The target is a transcriptional regulator from Lactobacillaceae.

Target sequence: MVKRRTLTREKVLVQANQLITEHGIDHLTIRELATALDVRPQSIYNYVSSLNDLVDQVGLDFVQRLGERLLEQLVGLAGNQALMVFAREMRRTCQQQPQLAMRLLNPSELADLTRTHAALVTLYRRMFASLHLEDHGQTRLAEVTLYRSALFGFIVQELGGFLRGTPAQLDQRFDQTMQLAIDQLPV

Starting minibinder sequence: MSKMTIEEFEELLRSYPIFSDRVVDKVIDFLRSRGEISSEELRRYFKYDPGFSLLLYFEVGEEVLRRI

Computed backbone of the complex, before any changes:
């Protein structure tokens, strides 16, 4: 009952994230969210227009938190250090909310999350532009694609349970994988 | 006239609630480690520093850039 009196967008998104963690993103509905917040579904619709919009706002929040943590770690870094920090933070953030991350790493589902998709594109674009890797993309397109593919591929395989090893072994394999991709970039 | 001190830049960033104290502290600590800063050098950080460029990721970042 206490939550009803101070419903906010932040509280809606926090509760949606909790439901995703506890029950899975495929079980997220407006009705279940309203029940968890002890409000009527109409109260939720003051903040979101649909279930897809709710997921898009949750995804946007995820990318914004990723951006904040990246900003903190990347100030003053350049070259391969920045690329490795970016990769590690992306992996760590996905590991903290794996069901949301799997949704966001699926291209068909990400395409329907317009604000989240735009935020992810902007994040990557600014990163590569700051490292002089976005020279219209012509001479560096393959190397940047390799980096992004290696990163997405590793994370998807890891979250899906396709990679075997202790956490320490997987950390080492991740770093080795990303270093191979980074070595192809002129940074 | 267009010269901005590090303290003035800090006050500008802190005036926007979207920038957490951790973010601002990191940015300002970096600038202080470099010593004196010109508006031109600050704009170069927005373009070429991976962390600073992420300030433009936030909706108020363009306003910050215009004020330096």
């Amino acid at each position: 009952m206490v939550k009803r009196r101070t419903l906010t967008r932040e509280k809606v998104l926090v509760q949606a994230n909790q439901l995703i963690t506890e029950h899975g993103i495929d079980h997220l509905t407006i009705r279940e969210l309203a029940t968890a917040l002890d409000v009527r579904p109409q109260s939720i619709y003051n903040y979101v227009s649909s279930l897809n919009d709710l997921v898009d706002q949750v995804g946007l929040d995820f990318v914004q938190r990723l951006g904040e943590r990246l900003l903190e770690q990347l100030v003053g870094l350049a070259g391969n250090q920045a690329l490795m920090v970016f990769a590690r933070e992306m992996r760590r953030t996905c590991q903290q909310q794996p069901q949301l991350a799997m949704r966001l790493l699926n291209p068909s589902e990400l395409a329907d999350l317009t604000r989240t998709h735009a935020a992810l594109v902007t994040l990557y674009r600014r990163m590569f532009a700051s490292l002089h890797l976005e020279d219209h993309g012509q001479t560096r397109l393959a190397e940047v694609t390799l980096y992004r593919s290696a990163l997405f591929g590793f994370i998807v395989q890891e979250l899906g349970g396709f990679l075997r090893g202790t956490p320490a072994q997987l950390d080492q394999r991740f770093d080795q994988t990303m270093q191979l991709a980074i070595d192809q970039l002129p940074v | 006239m267009s010269k901005m001190t590090i303290e003035e830049f800090e006050e500008l960033l802190r005036s926007y609630p979207i920038f957490s104290d951790r973010v601002v502290d990191k940015v300002i600590d970096f600038l202080r480690s470099r010593g004196e800063i010109s508006s031109e050098e600050l704009r170069r950080y927005f373009k070429y520093d991976p962390g600073f460029s992420l300030l433009l990721y936030f909706e108020v970042g363009e306003e910050v850039l215009r004020r330096i």

All structures here are computed rather than measured, so every effect on binding is a prediction.

Would D49I, in the loop before the binder's fourth helix, be a step backward? Yes, predicted binding worsens. Asp49 rests against the target's Val75 and hydrogen-bonds to the backbone of its Gly76. Isoleucine has no polar side-chain atoms to make that bond, which may be the cost, but the candidate cannot be placed reliably on the target, so its contacts are unknown. The starting design remains the parent sequence.

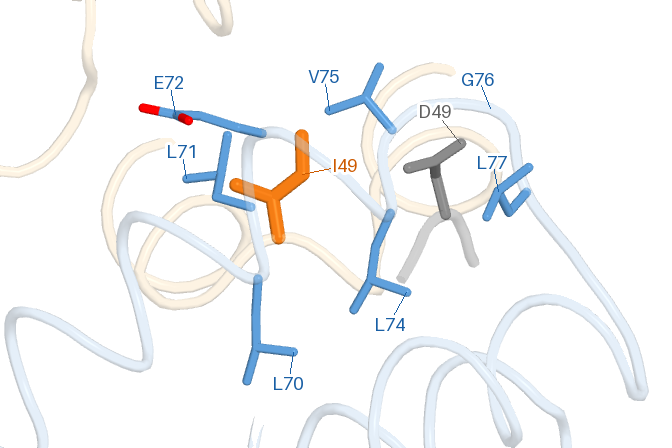
D49I is laid onto the earlier design's pose, with the old side chain in gray, the new one in orange, and target residues including Val75 and Gly76 in blue. Only one of the repeated predictions is pictured each time, with dashes for its possible hydrogen bonds; only those that persist from model to model count as bonds in the text.

What would you expect F52V, in the fourth helix, to do to the strength of binding, if anything? Probably nothing, according to the prediction. Phe52 lies against the target's Val75, and the smaller valine still reaches it, suggesting that this contact does not need an aromatic ring. The parent sequence keeps Phe52.

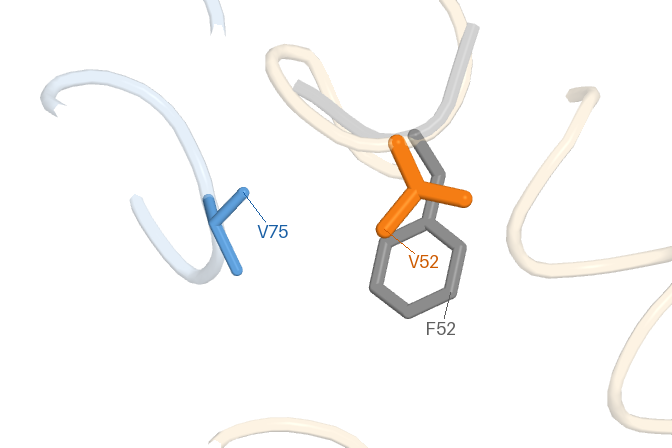
F52V is shown beside the target's Val75.

What is the binding outcome of L54W, also in the fourth helix? A predicted reduction. Leu54 sits against a hydrophobic patch formed by the target's Leu70, Leu71 and Leu123. Tryptophan is hydrophobic too, but its rigid double ring is plausibly too bulky for this spot. That is only an inference, since no dependable bound arrangement emerges for the candidate. Leu54 stays.

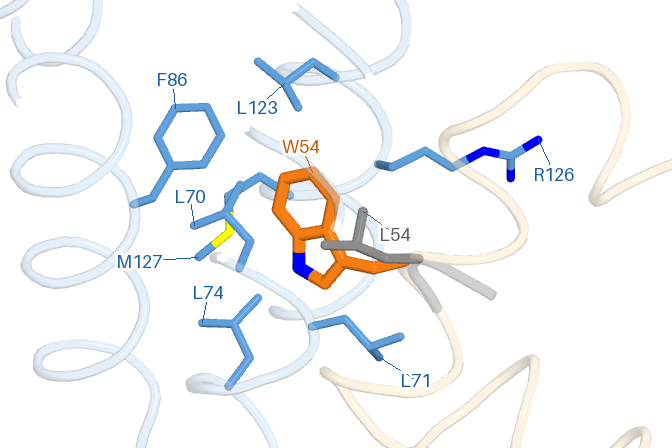
L54W is shown with target residues including Leu70, Leu71 and Leu123.

Would S53Q, one position earlier in that helix, set the binder back? No, the prediction is more like standing still. Ser53 only grazes the target's Arg126 and Ser130, while the longer glutamine settles against both. Elsewhere, the binder's Phe19, Ser20 and Phe58 gain contacts, but its Pro50 and Leu54 lose touch with the target's Leu131 and Leu123, respectively. The gains and losses may cancel, and the parent sequence is unchanged.

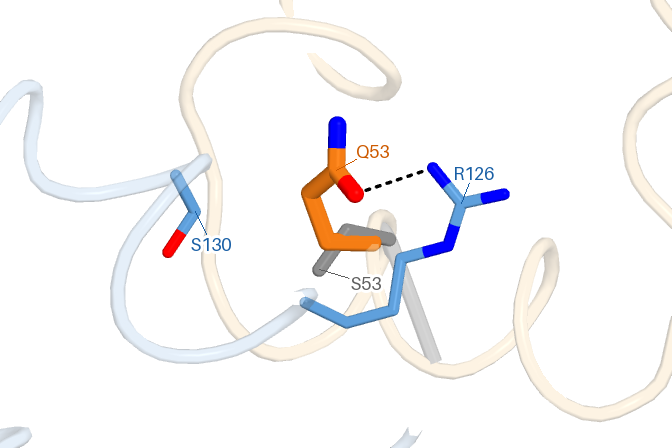
S53Q is shown with the target's Arg126 and Ser130.

How, if at all, would you expect F58R, in the loop after the fourth helix, to affect binding? The modeled strength stays about the same. Phe58 leans on the target's Glu68, and arginine replaces that packing with a salt bridge. The binder's Pro50 also picks up the target's Met127, while Tyr57 of the binder loses the target's Gln64. Charged groups must shed water to pair up, so the bridge may be worth no more than the packing it replaces. Phe58 is retained.

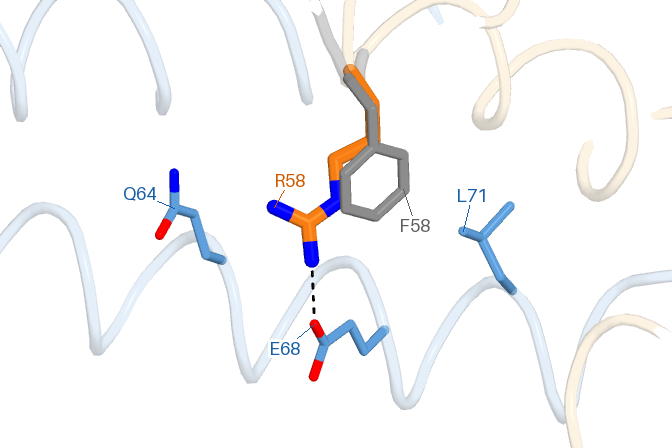
F58R is shown near the target's Gln64, Glu68 and Leu71.

What is the outcome of E62D, in the fifth helix? No meaningful shift in predicted binding. Glu62 only brushes the target's Arg126, and so does aspartate, which carries the same charge on a shorter side chain. There seems to be little to gain or lose at such a marginal contact, and the mutation is not carried forward.

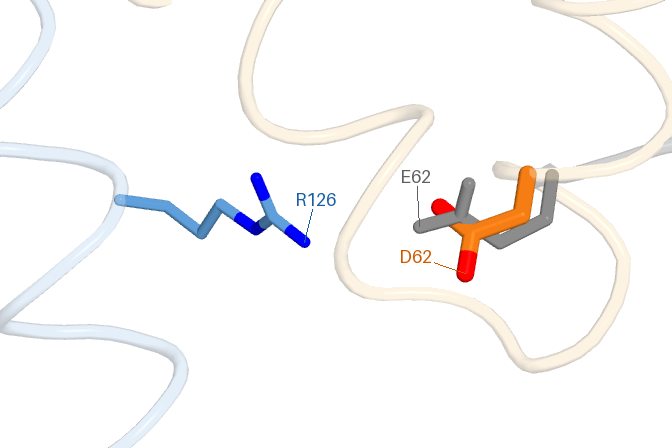
E62D is shown with the target's Arg126.

Would L56F, in the fourth helix, be a step backward? No, computed binding holds about level. Leucine and phenylalanine both lie against the target's Arg126, whose long side chain can presumably accommodate either. New contacts appear at the binder's Phe19, Ser20 and Val27, yet they bring no evident benefit. The parent sequence keeps Leu56.

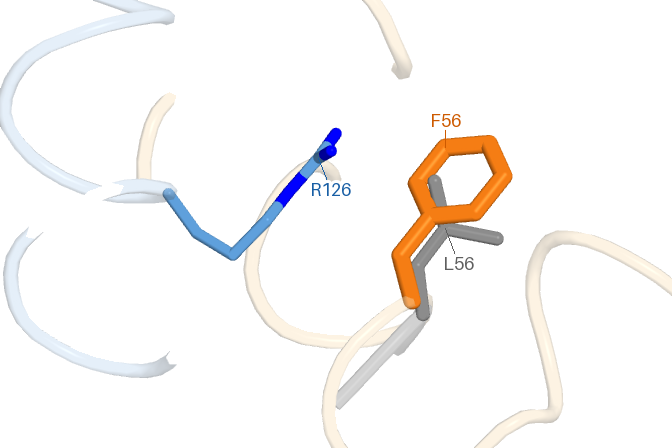
L56F is shown beside the target's Arg126.

What would you expect V23M, in the second helix, to do to binding, if anything? It is predicted to strengthen it. Val23 contacts the target's Leu71, and methionine keeps that contact while extending to Glu72. Its longer, flexible side chain likely covers more of the target helix, including the nonpolar stem of the glutamate. This candidate becomes the parent sequence.

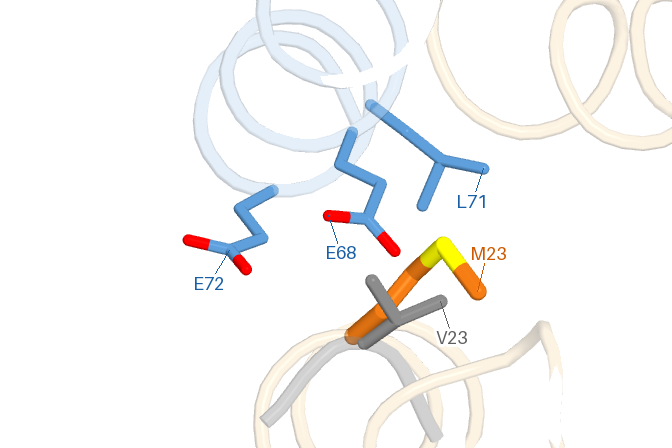
V23M is shown with the target's Glu68, Leu71 and Glu72.

What is the binding outcome of M23F, at the same position? A reduction is predicted. Phenylalanine touches the target's Leu71 and Glu72, as methionine does, but its neighbors respond. The binder's Arg22 and Lys26 stop packing against Glu72, although its Phe19, Ser20 and Val27 gain contacts. One reading is that valine is too short here and a rigid ring too disruptive, whereas methionine has reach and can bend to fit. Met23 stays.

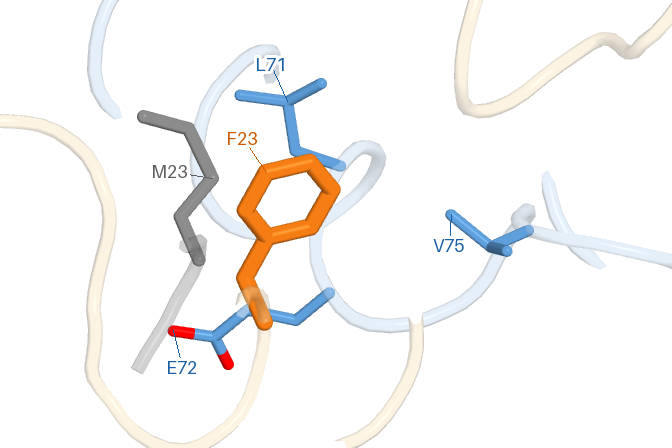
M23F is shown with the target's Leu71, Glu72 and Val75.

Would G51A+S53Q+Y57F, all in the fourth helix, be a step backward for this binder? No, it is a predicted step forward. Gly51 hardly reaches the target, whereas the methyl group of Ala51 meets the target's Leu74 and Val75. Gln53 turns serine's glancing contact with the target's Arg126 and Ser130 into closer packing. Phe57, lacking tyrosine's hydroxyl, keeps the target's Gln64, Ala119, Thr122 and Leu123 and adds Val63.

Elsewhere, the binder's Ile18 gains the target's Gln64 and Arg65, and the backbone of its Ser20 hydrogen-bonds to the target's Glu68. The binder's Asp49 and Phe52 lose the target's Val75, and Asp49 also gives up its bond to Gly76. Better nonpolar packing and alanine's preference for helices could both help, but no single mutation can take the credit, and S53Q alone made little difference in an earlier background. All three enter the parent sequence.

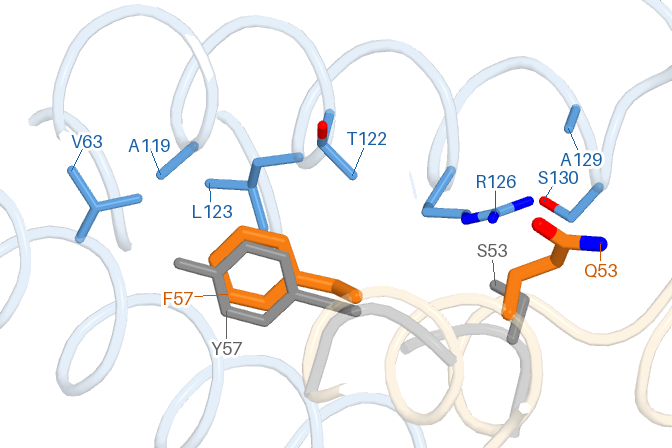
Y57F and S53Q are shown with target residues including Val63, Leu123, Arg126 and Ser130.

What effect, if any, would you expect from D49Q, in the loop before the fourth helix? Probably stronger binding, by the prediction. In this parent sequence, Asp49 only skims the target's Leu77 and Ser130, and glutamine likewise only skims Gly76 and Ser130. The neighboring Pro50 of the binder gains the target's Met127, but the contacts of residue 49 itself do not explain the result. A neutral polar side chain may suit this loop, which would also fit the earlier result with isoleucine. Gln49 is carried forward.

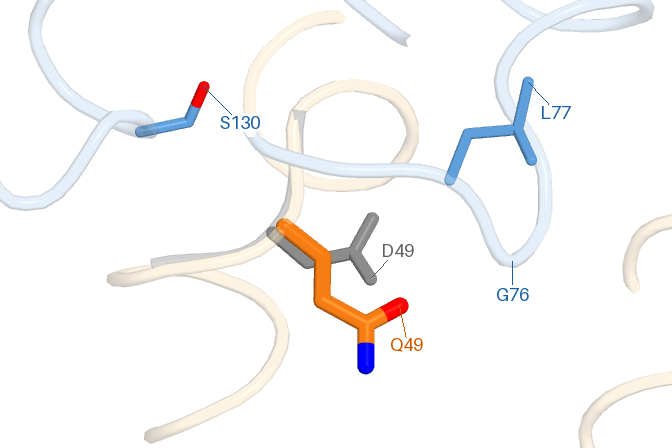
D49Q is shown near the target's Gly76, Leu77 and Ser130.

What is the binding outcome of I18T, in the loop before the second helix? A large predicted reduction. Ile18 rests on the target's Gln64, while the smaller, more polar threonine loses that contact and scarcely reaches Glu68. The binder's Lys26 also loses its salt bridge to the target's Glu72 and its contact with Val75. A new salt bridge from the binder's Glu62 to the target's Arg126 does not compensate. Ile18 may help seat this whole side of the binder, and it is retained.

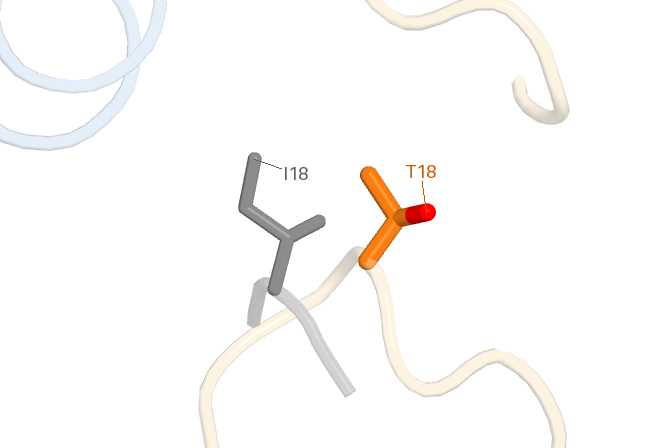
I18T is shown with the old binder laid onto the new pose and no target residue close enough to be drawn.

Would V27I, in the second helix, set the binder back? Yes, modeled binding worsens. Val27 sits at the fringe of the target's Leu71 and Val75, and isoleucine's extra carbon brings it properly against Leu71. The contacts do not explain the decline, a reminder that closer contact need not mean a better design. The parent sequence keeps Val27.

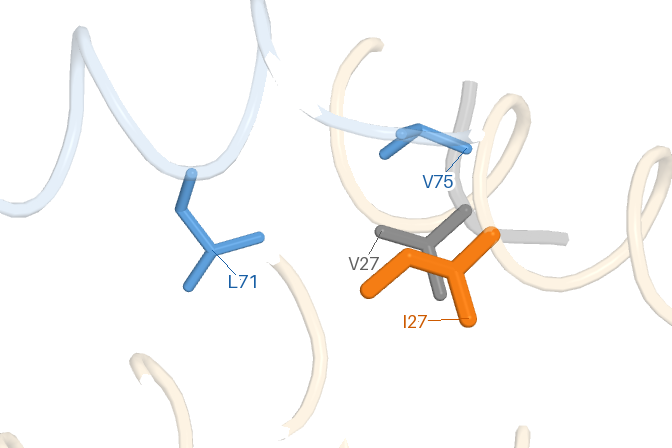
V27I is shown with the target's Leu71 and Val75.

What would you expect Q53M, in the fourth helix, to do to the strength of binding, if anything? It is predicted to weaken it. Gln53 lies against the target's Arg126 and Ser130 and, in this parent sequence, hydrogen-bonds to Arg126. Methionine keeps the packing and adds the target's Ala129, while the binder's Pro50 gains the target's Leu131, but the hydrogen bond is gone. Beside this arginine, a polar group seems to be worth more than extra nonpolar surface. Gln53 stays.

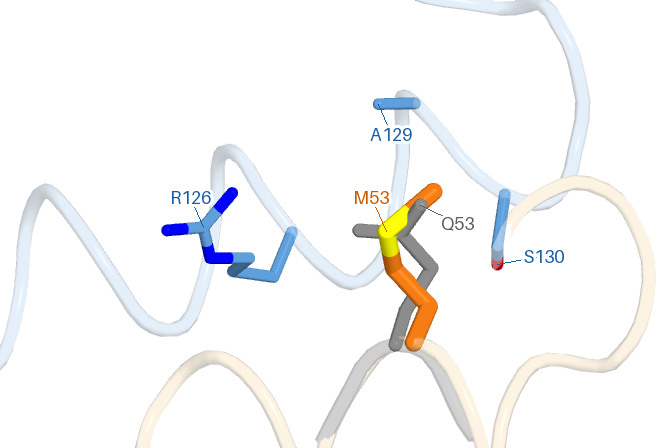
Q53M is shown with the target's Arg126, Ala129 and Ser130.

What is the binding outcome of E59K, in the fifth helix? No meaningful shift is predicted. Neither glutamate nor lysine keeps up any contact with the target, which probably explains why even a charge reversal matters so little. The mutation is not kept.

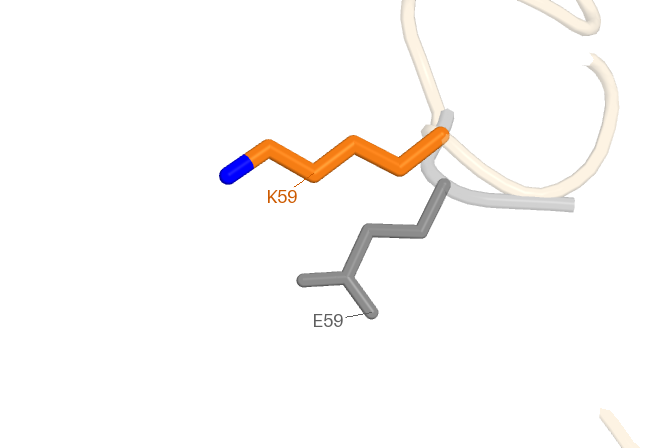
E59K is shown with no target residue near enough to be drawn.

The best design overall carries V23M+D49Q+G51A+S53Q+Y57F. It is predicted to bind far better than the starting design, and its interface is modeled with confidence.

Final sequence: MSKMTIEEFEELLRSYPIFSDRMVDKVIDFLRSRGEISSEELRRYFKYQPAFQLLLFFEVGEEVLRRI

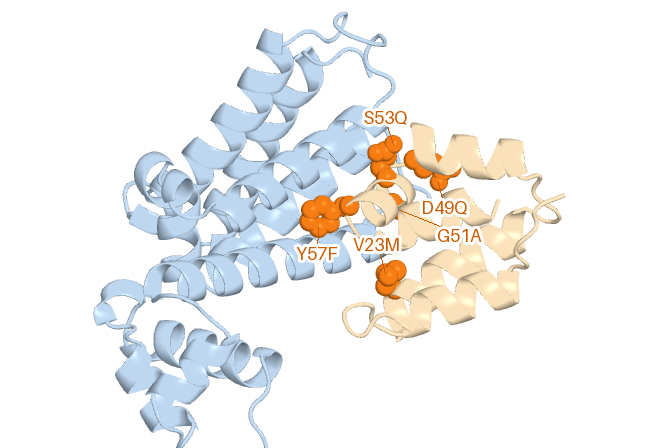
The whole final complex is shown with the target in pale blue, the binder in pale orange, and the side chains that differ from the start as orange spheres.

Against this target, the predictions favor well-fitted nonpolar side chains over the target's Leu70, Leu71, Leu74 and Val75. The binder supplies Pro50, Ala51, Leu54 and Leu55 from its fourth helix, and Phe30 and a flexible Met23 from its second. Its Phe57 extends the cover to the target's Val63 and Leu123, and its nonpolar Ile18 rests on the target's Gln64. Around this core, the favored binder residues are polar: Arg22 and Lys26 pair with the target's Glu72, Ser20 hydrogen-bonds to its Glu68, and Gln53 to its Arg126, while a neutral glutamine suits binder position 49.

The predictions argue against tryptophan at binder position 54, phenylalanine at 23, isoleucine at 27, the nonpolar replacements tried at 49 and 53, and especially threonine at 18. The mutations tried at 52, 56, 58, 59 and 62 make little difference. Overall, they favor matching each side chain's size, flexibility and polarity to its spot over simply adding contacts.